User: The target is a YgjP-like metallopeptidase domain-containing protein from Bacillota, possibly just one domain of it.

Target: MHNYTLIRSKRRTISLRIAQNCDVIVRAPLFCSKITIDKFVADHESWIEKHIKIKKNEPSIEELTKEQIKCLKIKAKKELTEKTRIYSEKIGLYPAYVKITSASRRFGSCTQKNGICYSYRLMLYPEKAIDYVVVHELCHLKHKNHQKPFYDLVKMHMPDYKQRDKLLKTATRIP

Starting antibody Fv: VH: QVQLQQPGTDLVKPGASVKLSCKASGYNLTNQYIHWVKQRPGQGLEWIGNIQLDSGDTNQNEKFKNKATLTVDKSSSTAYMHLSSLTSEDSAVYYCAIARFGLKYWGQGTTLTVSS VL: DIVMTQSQKFMSTSVGDRVSVTCKASQNIDDLVAWYQQKPGQSPKALIYSVDLRESGVPDRFTGSGSGTDFTLTISDVQSEDLTEYFCEQIDDDPVTFGGGTKLEIK

The two are predicted to dock like this:
């Protein structure tokens, strides 16, 4: 049974919430017995475990304000479009378009129609990591999978790509 | 840097078929798509579809699936659009284009006239 | 299909004026809007990519703005060669669709 913070107030129902820091918070009526509250929490253990996991896996985007997100999208559009143009000329592969998205699970993607998408969250990372994502997606214009020919092409244009990829996994998300 | 060459005009009878061509030349044409766009007088531009020069893979506007068939000759870097069962509504200028950060390179267009 | 609407088919202006051509999308397309110029008898020429990114060789008097569903091409200090037709385009979803066009004419 999970430890929980109990808050009693003037209410008729028991409510259960997972705070941002993953604390279990229970709000209960003033005169609700501890036994009833403990049973309620025990009966909802699987819900609690599921939602703690969800909170732990949420990206830092919930810590950004709408204004911060707007600024990141403006920066991403300008910088990622320009970086893509520069690397396109170096590599000889050209996307049909570049789009900035709010995707949280990946930093970039390439469609079968040669569109390239970047998450604005990519701008929170070191420039070497940003450049790797750009080259990675451009190489998808030739190879739409992650097999050996794809990585051979990436390595040809960016020999240190493995070190740059590590930066995406270890770098601070918010400078 | 990239050029798209199209014949200037074509005159055909109603009910016939025609094959319009678009020859691409220039640097770095690998995996590029040729887009086809229709423009009738006094009307806007309509996207017909596209075809990849290397693979022949196509994406097509559902509106034109029974009107237009897109093919490619890899050896000459030439895209073709076959238009069937021609009517006066098919009279238009047909452009080909290549997208590089939007539709940047355009052919001069072929003016198709369907007339008896 | 995403409908791109240019509500003004014709607009009158004078050389030296500032004019704005508008385009409205039937749904949110973020910033995936491009603008094209077309002179009589010629193919379209790309002016603006992704709302506000000017193509190489396009004069500074051409600027783009907007987001979501409402987009604007602004021409400051209009020149005689600018008195032609302008189209918006969306590339957010297939099929690619264009606005109906706006023709700038001498006042």
């Amino acid at each position: 049974m999970h430890n929980y913070t109990l808050i009693r107030s003037k209410r008729r129902t028991i409510s259960l919430r997972i705070a941002q820091n993953c604390d279990v918070i229970v709000r209960a009526p003033l005169f609700c017995s501890k036994i009833t509250i403990d049973k309620f929490v025990a009966d909802h253990e699987s819900w609690i475990e599921k939602h703690i996991k969800i909170k732990k896996n949420e990206p830092s985007i919930e810590e950004l304000t709408k204004e911060q997100i707007k600024c990141l999208k403006i920066k991403a559009k300008k910088e990622l479009t320009e970086k893509t143009r520069i690397y396109s000329e170096k590599i000889g592969l050209y996307p049909a378009y570049v789009k900035i998205t709010s995707a949280s699970r990946r930093f970039g993607s390439c469609t079968q129609k040669n569109g390239i998408c970047y998450s604005y969250r990519l701008m929170l990372y070191p420039e070497k990591a940003i450049d790797y994502v750009v080259v990675h997606e451009l190489c998808h214009l030739k190879h739409k999978n992650h097999q050996k020919p794809f990585y051979d092409l990436v390595k040809m244009h960016m020999p240190d790509y493995k070190q740059r990829d590590k930066l995406l996994k270890t770098a601070t998300r918010i400078p | 840097q990239v050029q798209l060459q199209q014949p200037g005009t074509d005159l055909v009878k109603p009910g016939a078929s025609v094959k319009l061509s678009c020859k691409a030349s220039g640097y770095n044409l690998t995996n590029q798509y040729i887009h086809w766009v229709k423009q009738r007088p006094g009307q806007g531009l309509e996207w017909i579809g596209n075809i990849q020069l290397d693979s022949g893979d196509t994406n097509q506007n559902e509106k034109f699936k029974n009107k237009a068939t897109l093919t490619v000759d890899k050896s000459s870097s030439t895209a073709y659009m076959h238009l069937s069962s021609l009517t006066s509504e098919d009279s238009a200028v047909y452009y080909c284009a290549i997208a590089r950060f939007g539709l940047k390179y355009w052919g001069q267009g072929t003016t198709l006239t369907v007339s008896s | 299909d995403i409908v791109m609407t240019q509500s003004q088919k014709f607009m009158s202006t004078s050389v030296g004026d500032r004019v704005s051509v508008t385009c409205k999308a039937s749904q949110n397309i973020d910033d995936l809007v491009a603008w094209y110029q077309q002179k009589p008898g010629q193919s379209p020429k790309a002016l603006i990519y992704s709302v506000d990114l000017r193509e190489s060789g396009v004069p500074d008097r051409f600027t783009g703005s907007g987001s979501g569903t409402d987009f604007t091409l602004t021409i400051s200090d209009v020149q005689s060669e600018d008195l032609t037709e302008y189209f918006c385009e969306q590339i957010d979803d297939d099929p690619v669709t264009f606005g109906g066009g706006t023709k700038l004419e001498i006042k």

Where is the site?

Expert: It spans helical target residues including K77, T81 and R85, the G92–Y97 loop, strand residues V98 and K99, and Q112–N114. Numbering is sequential along each chain, and residues without a heavy-chain or light-chain label are the target's. All structures and binding outcomes here are predictions, with no measurements behind them.

User: The reference is the best design so far, initially this Fv. True or false: light-chain D31→E/S50→Y would favor binding.

Expert: False; predicted binding is about the same. Light-chain E31 keeps the K77 salt bridge. In CDR-L2, light-chain Y50 trades a backbone hydrogen bond to K77 for packing on K77, K99 and I100 and a bond to I100's backbone. Light-chain D30 loses its K99 salt bridge, so gains and losses may cancel.

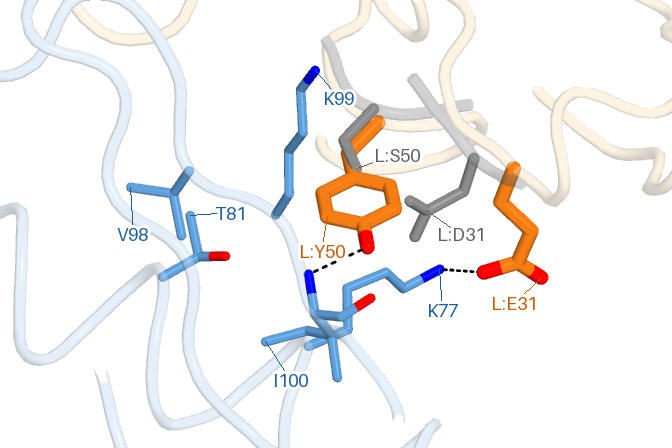
Light-chain D31→E/S50→Y near K77, K99 and I100, with old side chains gray, new ones orange and target residues blue. Only one of the repeated predictions is pictured each time, with dashes for its possible hydrogen bonds; the text counts only contacts that most of the models share.

User: True or false: heavy-chain K104→E/light-chain L32→D changes binding very little.

Expert: False; predicted binding deteriorates sharply, and no reliable pose emerges. Originally, heavy-chain K104 sits near the like-charged R85, and light-chain L32 rests against K99. Acids look complementary there, but losing leucine's packing may cost more; the effects can't be separated.

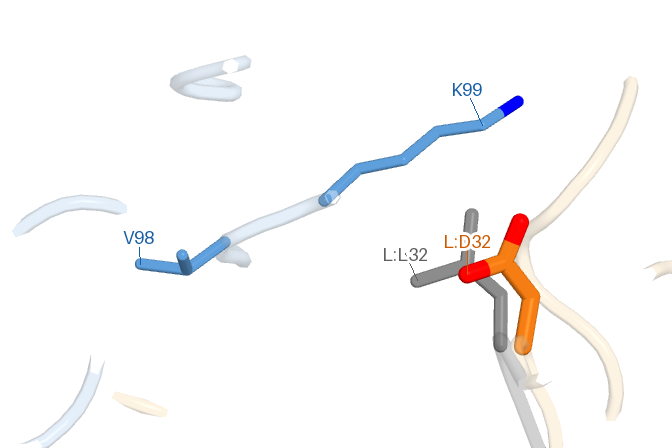
Light-chain L32→D, overlaid on the reference pose, beside V98 and K99.

User: In which direction does light-chain L32→Y/D92→T/D94→P push binding?

Expert: Downward, in the prediction. Light-chain Y32 keeps the K99 packing and adds a hydrogen bond to I100's backbone. But replacing the CDR-L3 aspartates removes salt bridges to K99 and K113, and light-chain D31 lets go of K77. Poorer charge pairing is a plausible cause.

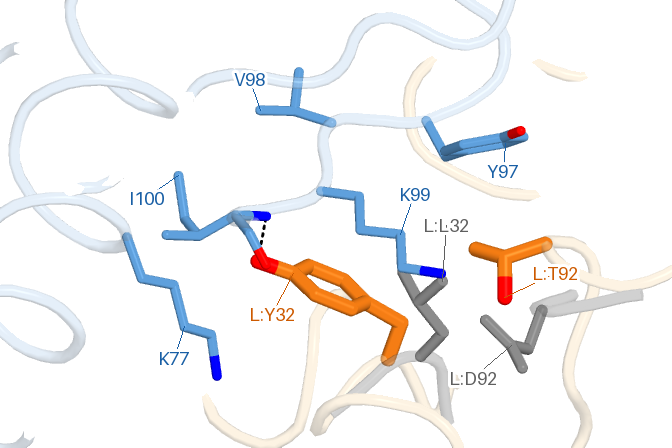
Light-chain L32→Y/D92→T near Y97, K99 and I100.

User: I'm considering ordering heavy-chain F101→G. Does it bind better or worse?

Expert: Far worse, as modelled, with no dependable pose. This CDR-H3 phenylalanine nestles against T84, R85, P95 and V98 while its backbone hydrogen-bonds to P95 and A96. Glycine removes the ring and loosens the backbone, suggesting that an anchor is lost.

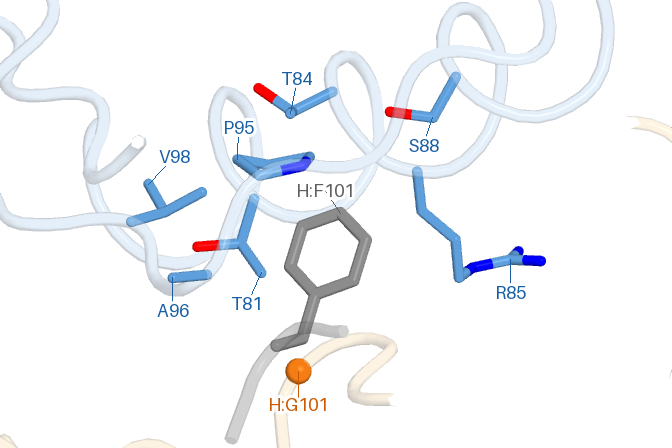
Heavy-chain F101→G among T84, R85, P95 and V98.

User: True or false: light-chain D30→N would favor binding.

Expert: True; predicted binding improves, and this becomes the reference. The CDR-L1 residue swaps its K99 salt bridge for neutral packing. Light-chain L32 gains contact with Y97, while light-chain Y49 loses its hold on Y97 and V98. These mixed shifts don't clearly explain the gain.

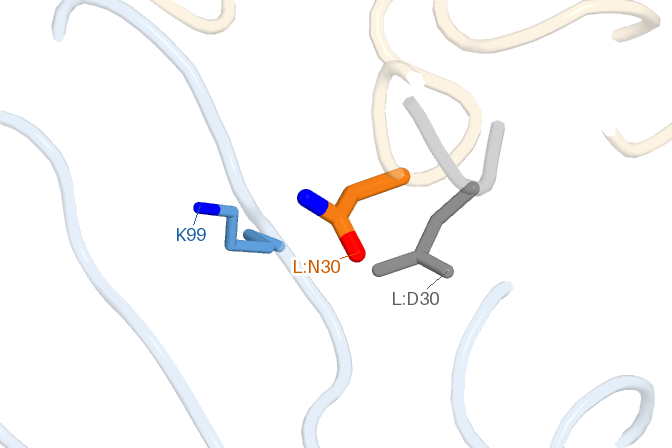
Light-chain D30→N beside K99.

User: True or false: heavy-chain N31→Y changes binding very little.

Expert: True, as computed, so the reference stays. This CDR-H1 position keeps its backbone hydrogen bond to N114 and exchanges a bond to L141's backbone for packing on L93 and K142. Heavy-chain T30 loses contact with L93, so the trade seems even.

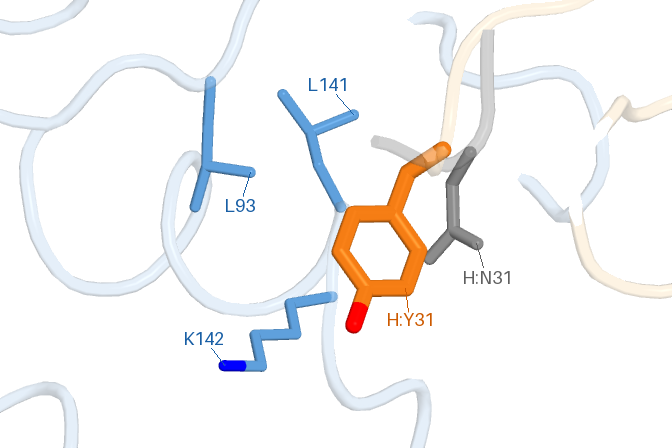
Heavy-chain N31→Y near L93, L141 and K142.

User: Which way does heavy-chain Y33→F/light-chain L53→F push binding?

Expert: Upward, by prediction, and both mutations carry forward. Without the hydroxyl, heavy-chain F33 loses the hydrogen bond to Q112's backbone but still lies against K113 and N114. Light-chain F53 covers K77, K78 and T81, where leucine reached only T81. Flat rings suit the hydrocarbon stems of lysines, though neither mutation can be credited alone.

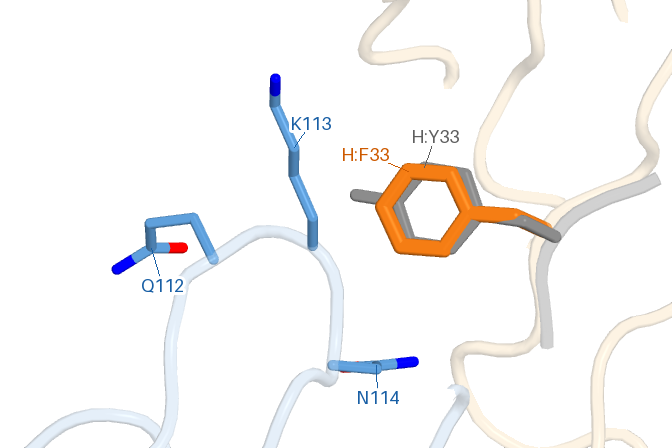
Heavy-chain Y33→F beside Q112, K113 and N114.

User: If I order heavy-chain N59→W/F101→R, should I expect better or worse binding?

Expert: Much worse, as predicted. In CDR-H2, heavy-chain W59 adds Q112 to the existing K113 contact. Heavy-chain R101 retains the backbone bonds but packs only against R85, a like charge, giving up T84, S88, P95 and V98. That loss is the likelier cause.

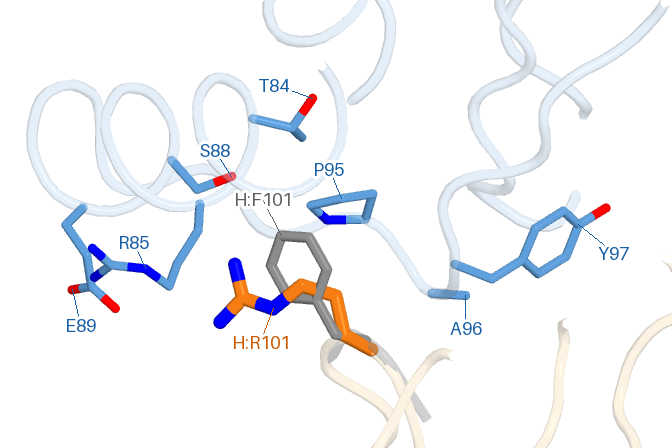
Heavy-chain F101→R near T84, R85, S88 and P95.

User: True or false: heavy-chain R100→L would favor binding.

Expert: False; it is predicted to disfavor binding. Both side chains lie against Y94, so the contacts don't explain the drop. Arginine's flat, charged tip may suit an aromatic ring better than leucine does.

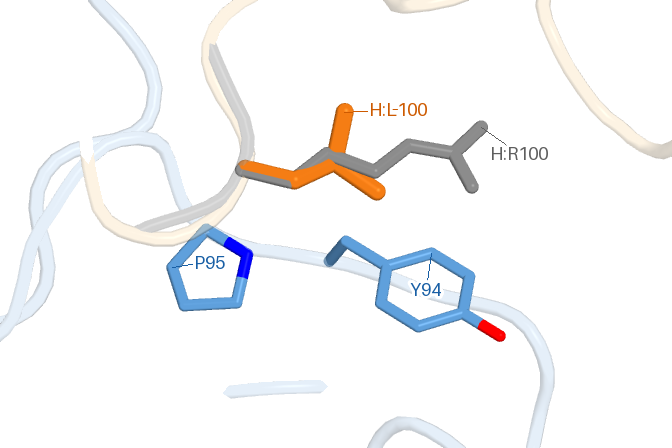
Heavy-chain R100→L beside Y94 and P95.

User: True or false: heavy-chain K104→A changes binding very little.

Expert: True, in the model. Neither the reference's lysine nor the alanine makes a lasting target contact, so this CDR-H3 charge appears dispensable.

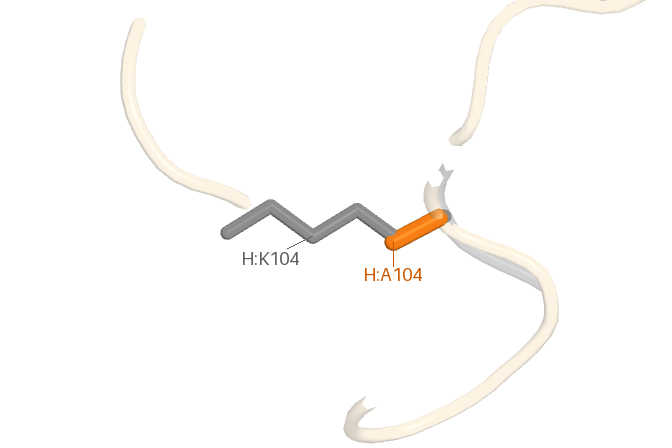
Heavy-chain K104→A, with no target residue close enough to draw.

User: In which direction does heavy-chain F101→L/light-chain Y49→D push binding?

Expert: Steeply downward, by prediction, leaving no trustworthy pose. Leucine may underfill the phenylalanine's niche between helix and loop. Light-chain Y49, a framework residue, only grazes T81 and R85, but replacing it with a charge could also contribute.

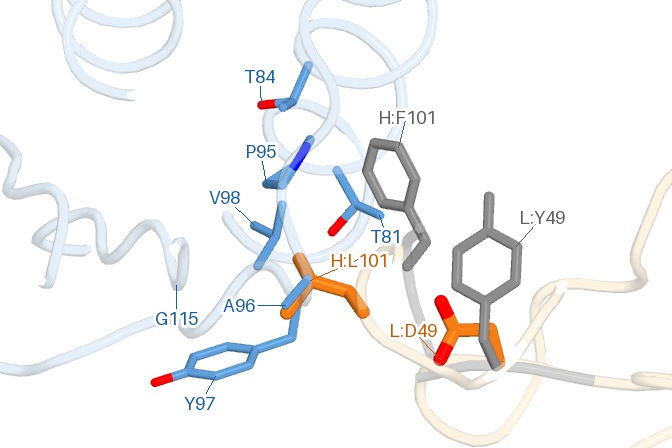
Heavy-chain F101→L/light-chain Y49→D, overlaid on the reference pose, near T81, T84, P95 and V98.

User: Would light-chain V51→W bind better or worse if I ordered it?

Expert: Worse; computed binding drops. Tryptophan presses on K77, which valine only brushes, but neighboring light-chain D52 loses its salt bridge to that lysine. The added bulk probably disrupts a more useful interaction than it supplies.

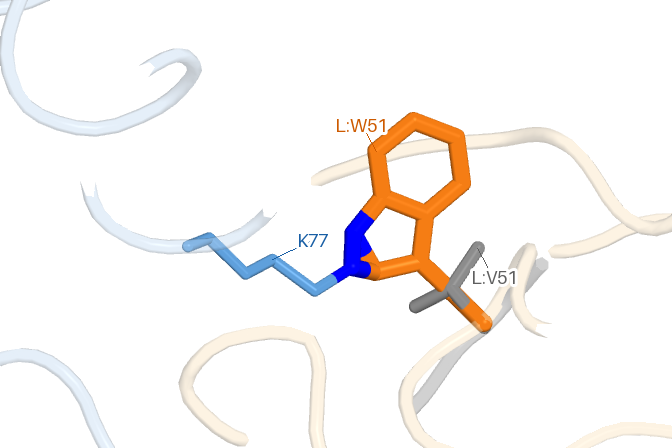
Light-chain V51→W beside K77.

User: True or false: heavy-chain F33→E/G102→K with light-chain N30→D would favor binding.

Expert: False; predicted binding falls heavily, and the pose is uncertain. The design removes the ring against K113 and N114 and restores the earlier aspartate near K99. It also puts a long side chain where heavy-chain G102 pairs backbones with A96, possibly crowding it. Any of these could contribute.

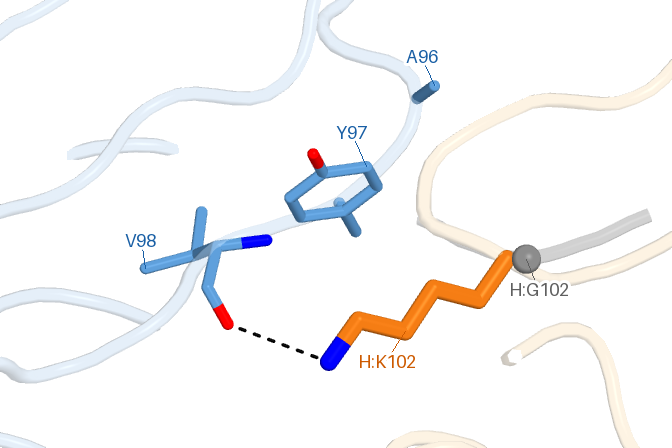
Heavy-chain G102→K near A96, Y97 and V98.

User: True or false: heavy-chain A99→G with light-chain D31→E/F53→R changes binding very little.

Expert: False; modelled binding deteriorates greatly, without a credible pose. Glycine removes the methyl group touching A96, and arginine replaces the ring on K77, K78 and T81, perhaps repelling those lysines. Light-chain E31 kept its K77 salt bridge in an earlier design, making it a weaker suspect.

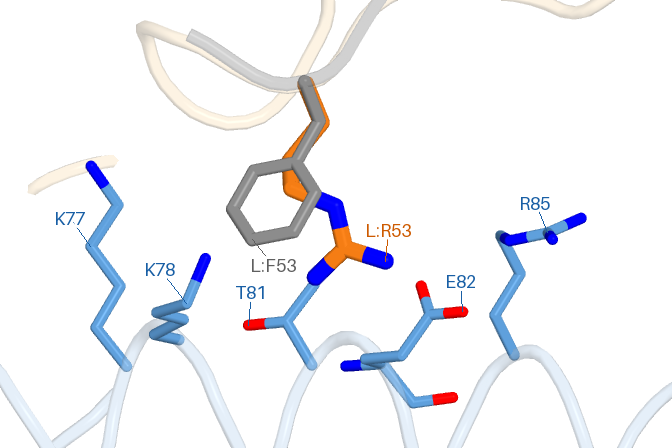
Light-chain F53→R, overlaid on the reference pose, near K77, K78 and T81.

User: Which way does heavy-chain N31→V push binding?

Expert: Nowhere; predicted binding stays about level. Valine loses asparagine's hydrogen bonds to the L141 and K142 backbones but keeps its own backbone bond to N114. The side-chain bonds seem to add little.

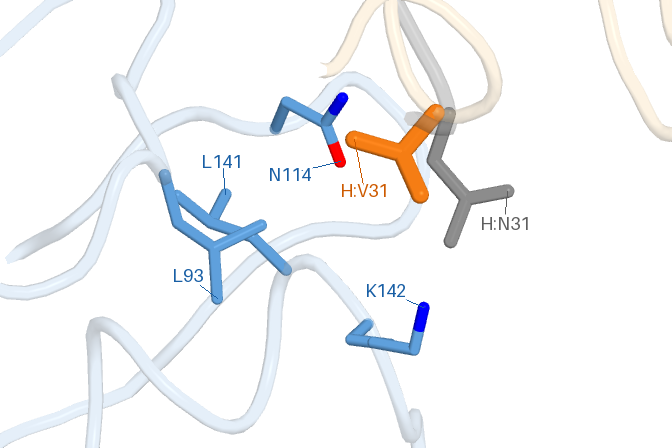
Heavy-chain N31→V near N114, L141 and K142.

User: I might order heavy-chain T30→S/A99→F with light-chain D94→T. Better or worse?

Expert: Far worse, as computed. Heavy-chain S30 loses the packing on L93 and K142, and light-chain T94 loses the K113 salt bridge. Heavy-chain F99 still touches A96, but its bulk may shift the binder: CDR-H1 forms new hydrogen bonds to E89 while losing those to N114 and L141.

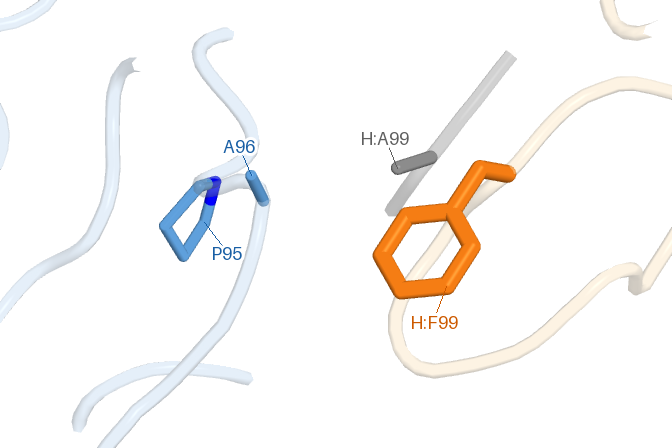
Heavy-chain A99→F beside P95 and A96.

User: True or false: heavy-chain N31→Y with light-chain I29→V/I91→M would favor binding.

Expert: True; predicted binding improves, making this the reference. Heavy-chain Y31 replaces the bonds to L141 and K142 with packing on L93 and L141 and a hydrogen bond to Y94's backbone, keeping the N114 bond. Light-chain M91 rests on Y97 as isoleucine did, and light-chain position 29 stays off the target. Tyrosine alone made little difference earlier, so the gain may depend on the combination or the changed reference.

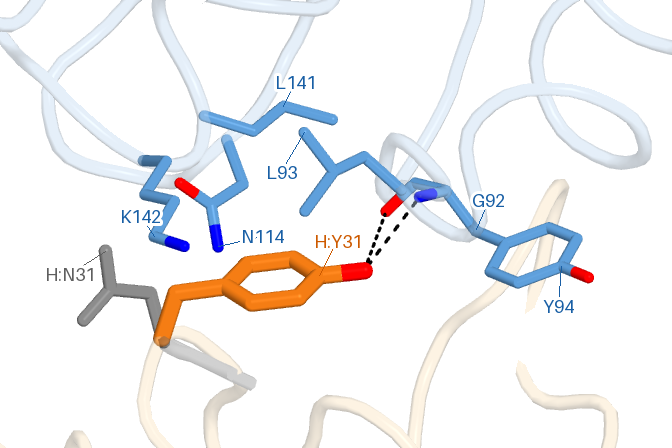
Heavy-chain N31→Y near L93, Y94, N114 and L141.

User: Which design is best overall?

Expert: That last one, predicted to bind far better than the start, with a confidently modelled interface. It carries heavy-chain N31→Y/Y33→F and light-chain I29→V/D30→N/L53→F/I91→M.

Final design: VH: QVQLQQPGTDLVKPGASVKLSCKASGYNLTYQFIHWVKQRPGQGLEWIGNIQLDSGDTNQNEKFKNKATLTVDKSSSTAYMHLSSLTSEDSAVYYCAIARFGLKYWGQGTTLTVSS VL: DIVMTQSQKFMSTSVGDRVSVTCKASQNVNDLVAWYQQKPGQSPKALIYSVDFRESGVPDRFTGSGSGTDFTLTISDVQSEDLTEYFCEQMDDDPVTFGGGTKLEIK

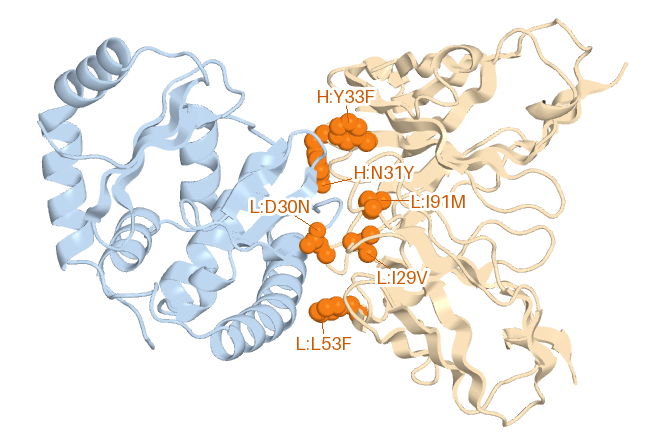
The final complex, with the target pale blue, the binder pale orange and side chains that differ from the start as orange spheres.

User: What does this target want from a binder?

Expert: The predictions favor a CDR-H3 core with heavy-chain F101 tucked between helix and loop, heavy-chain R100 against Y94, and small residues at heavy-chain 99 and 102 beside A96. Around it, they favor rings at heavy-chain 33 and light-chain 53 against lysines, and neutral asparagine at light-chain 30. The best design also keeps light-chain D31 and D52 paired with K77, light-chain D92 with K99, and light-chain D94 with K113. Heavy-chain 31 tolerates varied side chains, and heavy-chain 104 needs no charge.

The predictions argue against replacing heavy-chain F101 or adding bulk at light-chain 51. Less certainly, since those mutations came in groups, they disfavor stripping the CDR-L3 aspartates or putting charges in place of hydrophobic packing, even beside this lysine-rich site.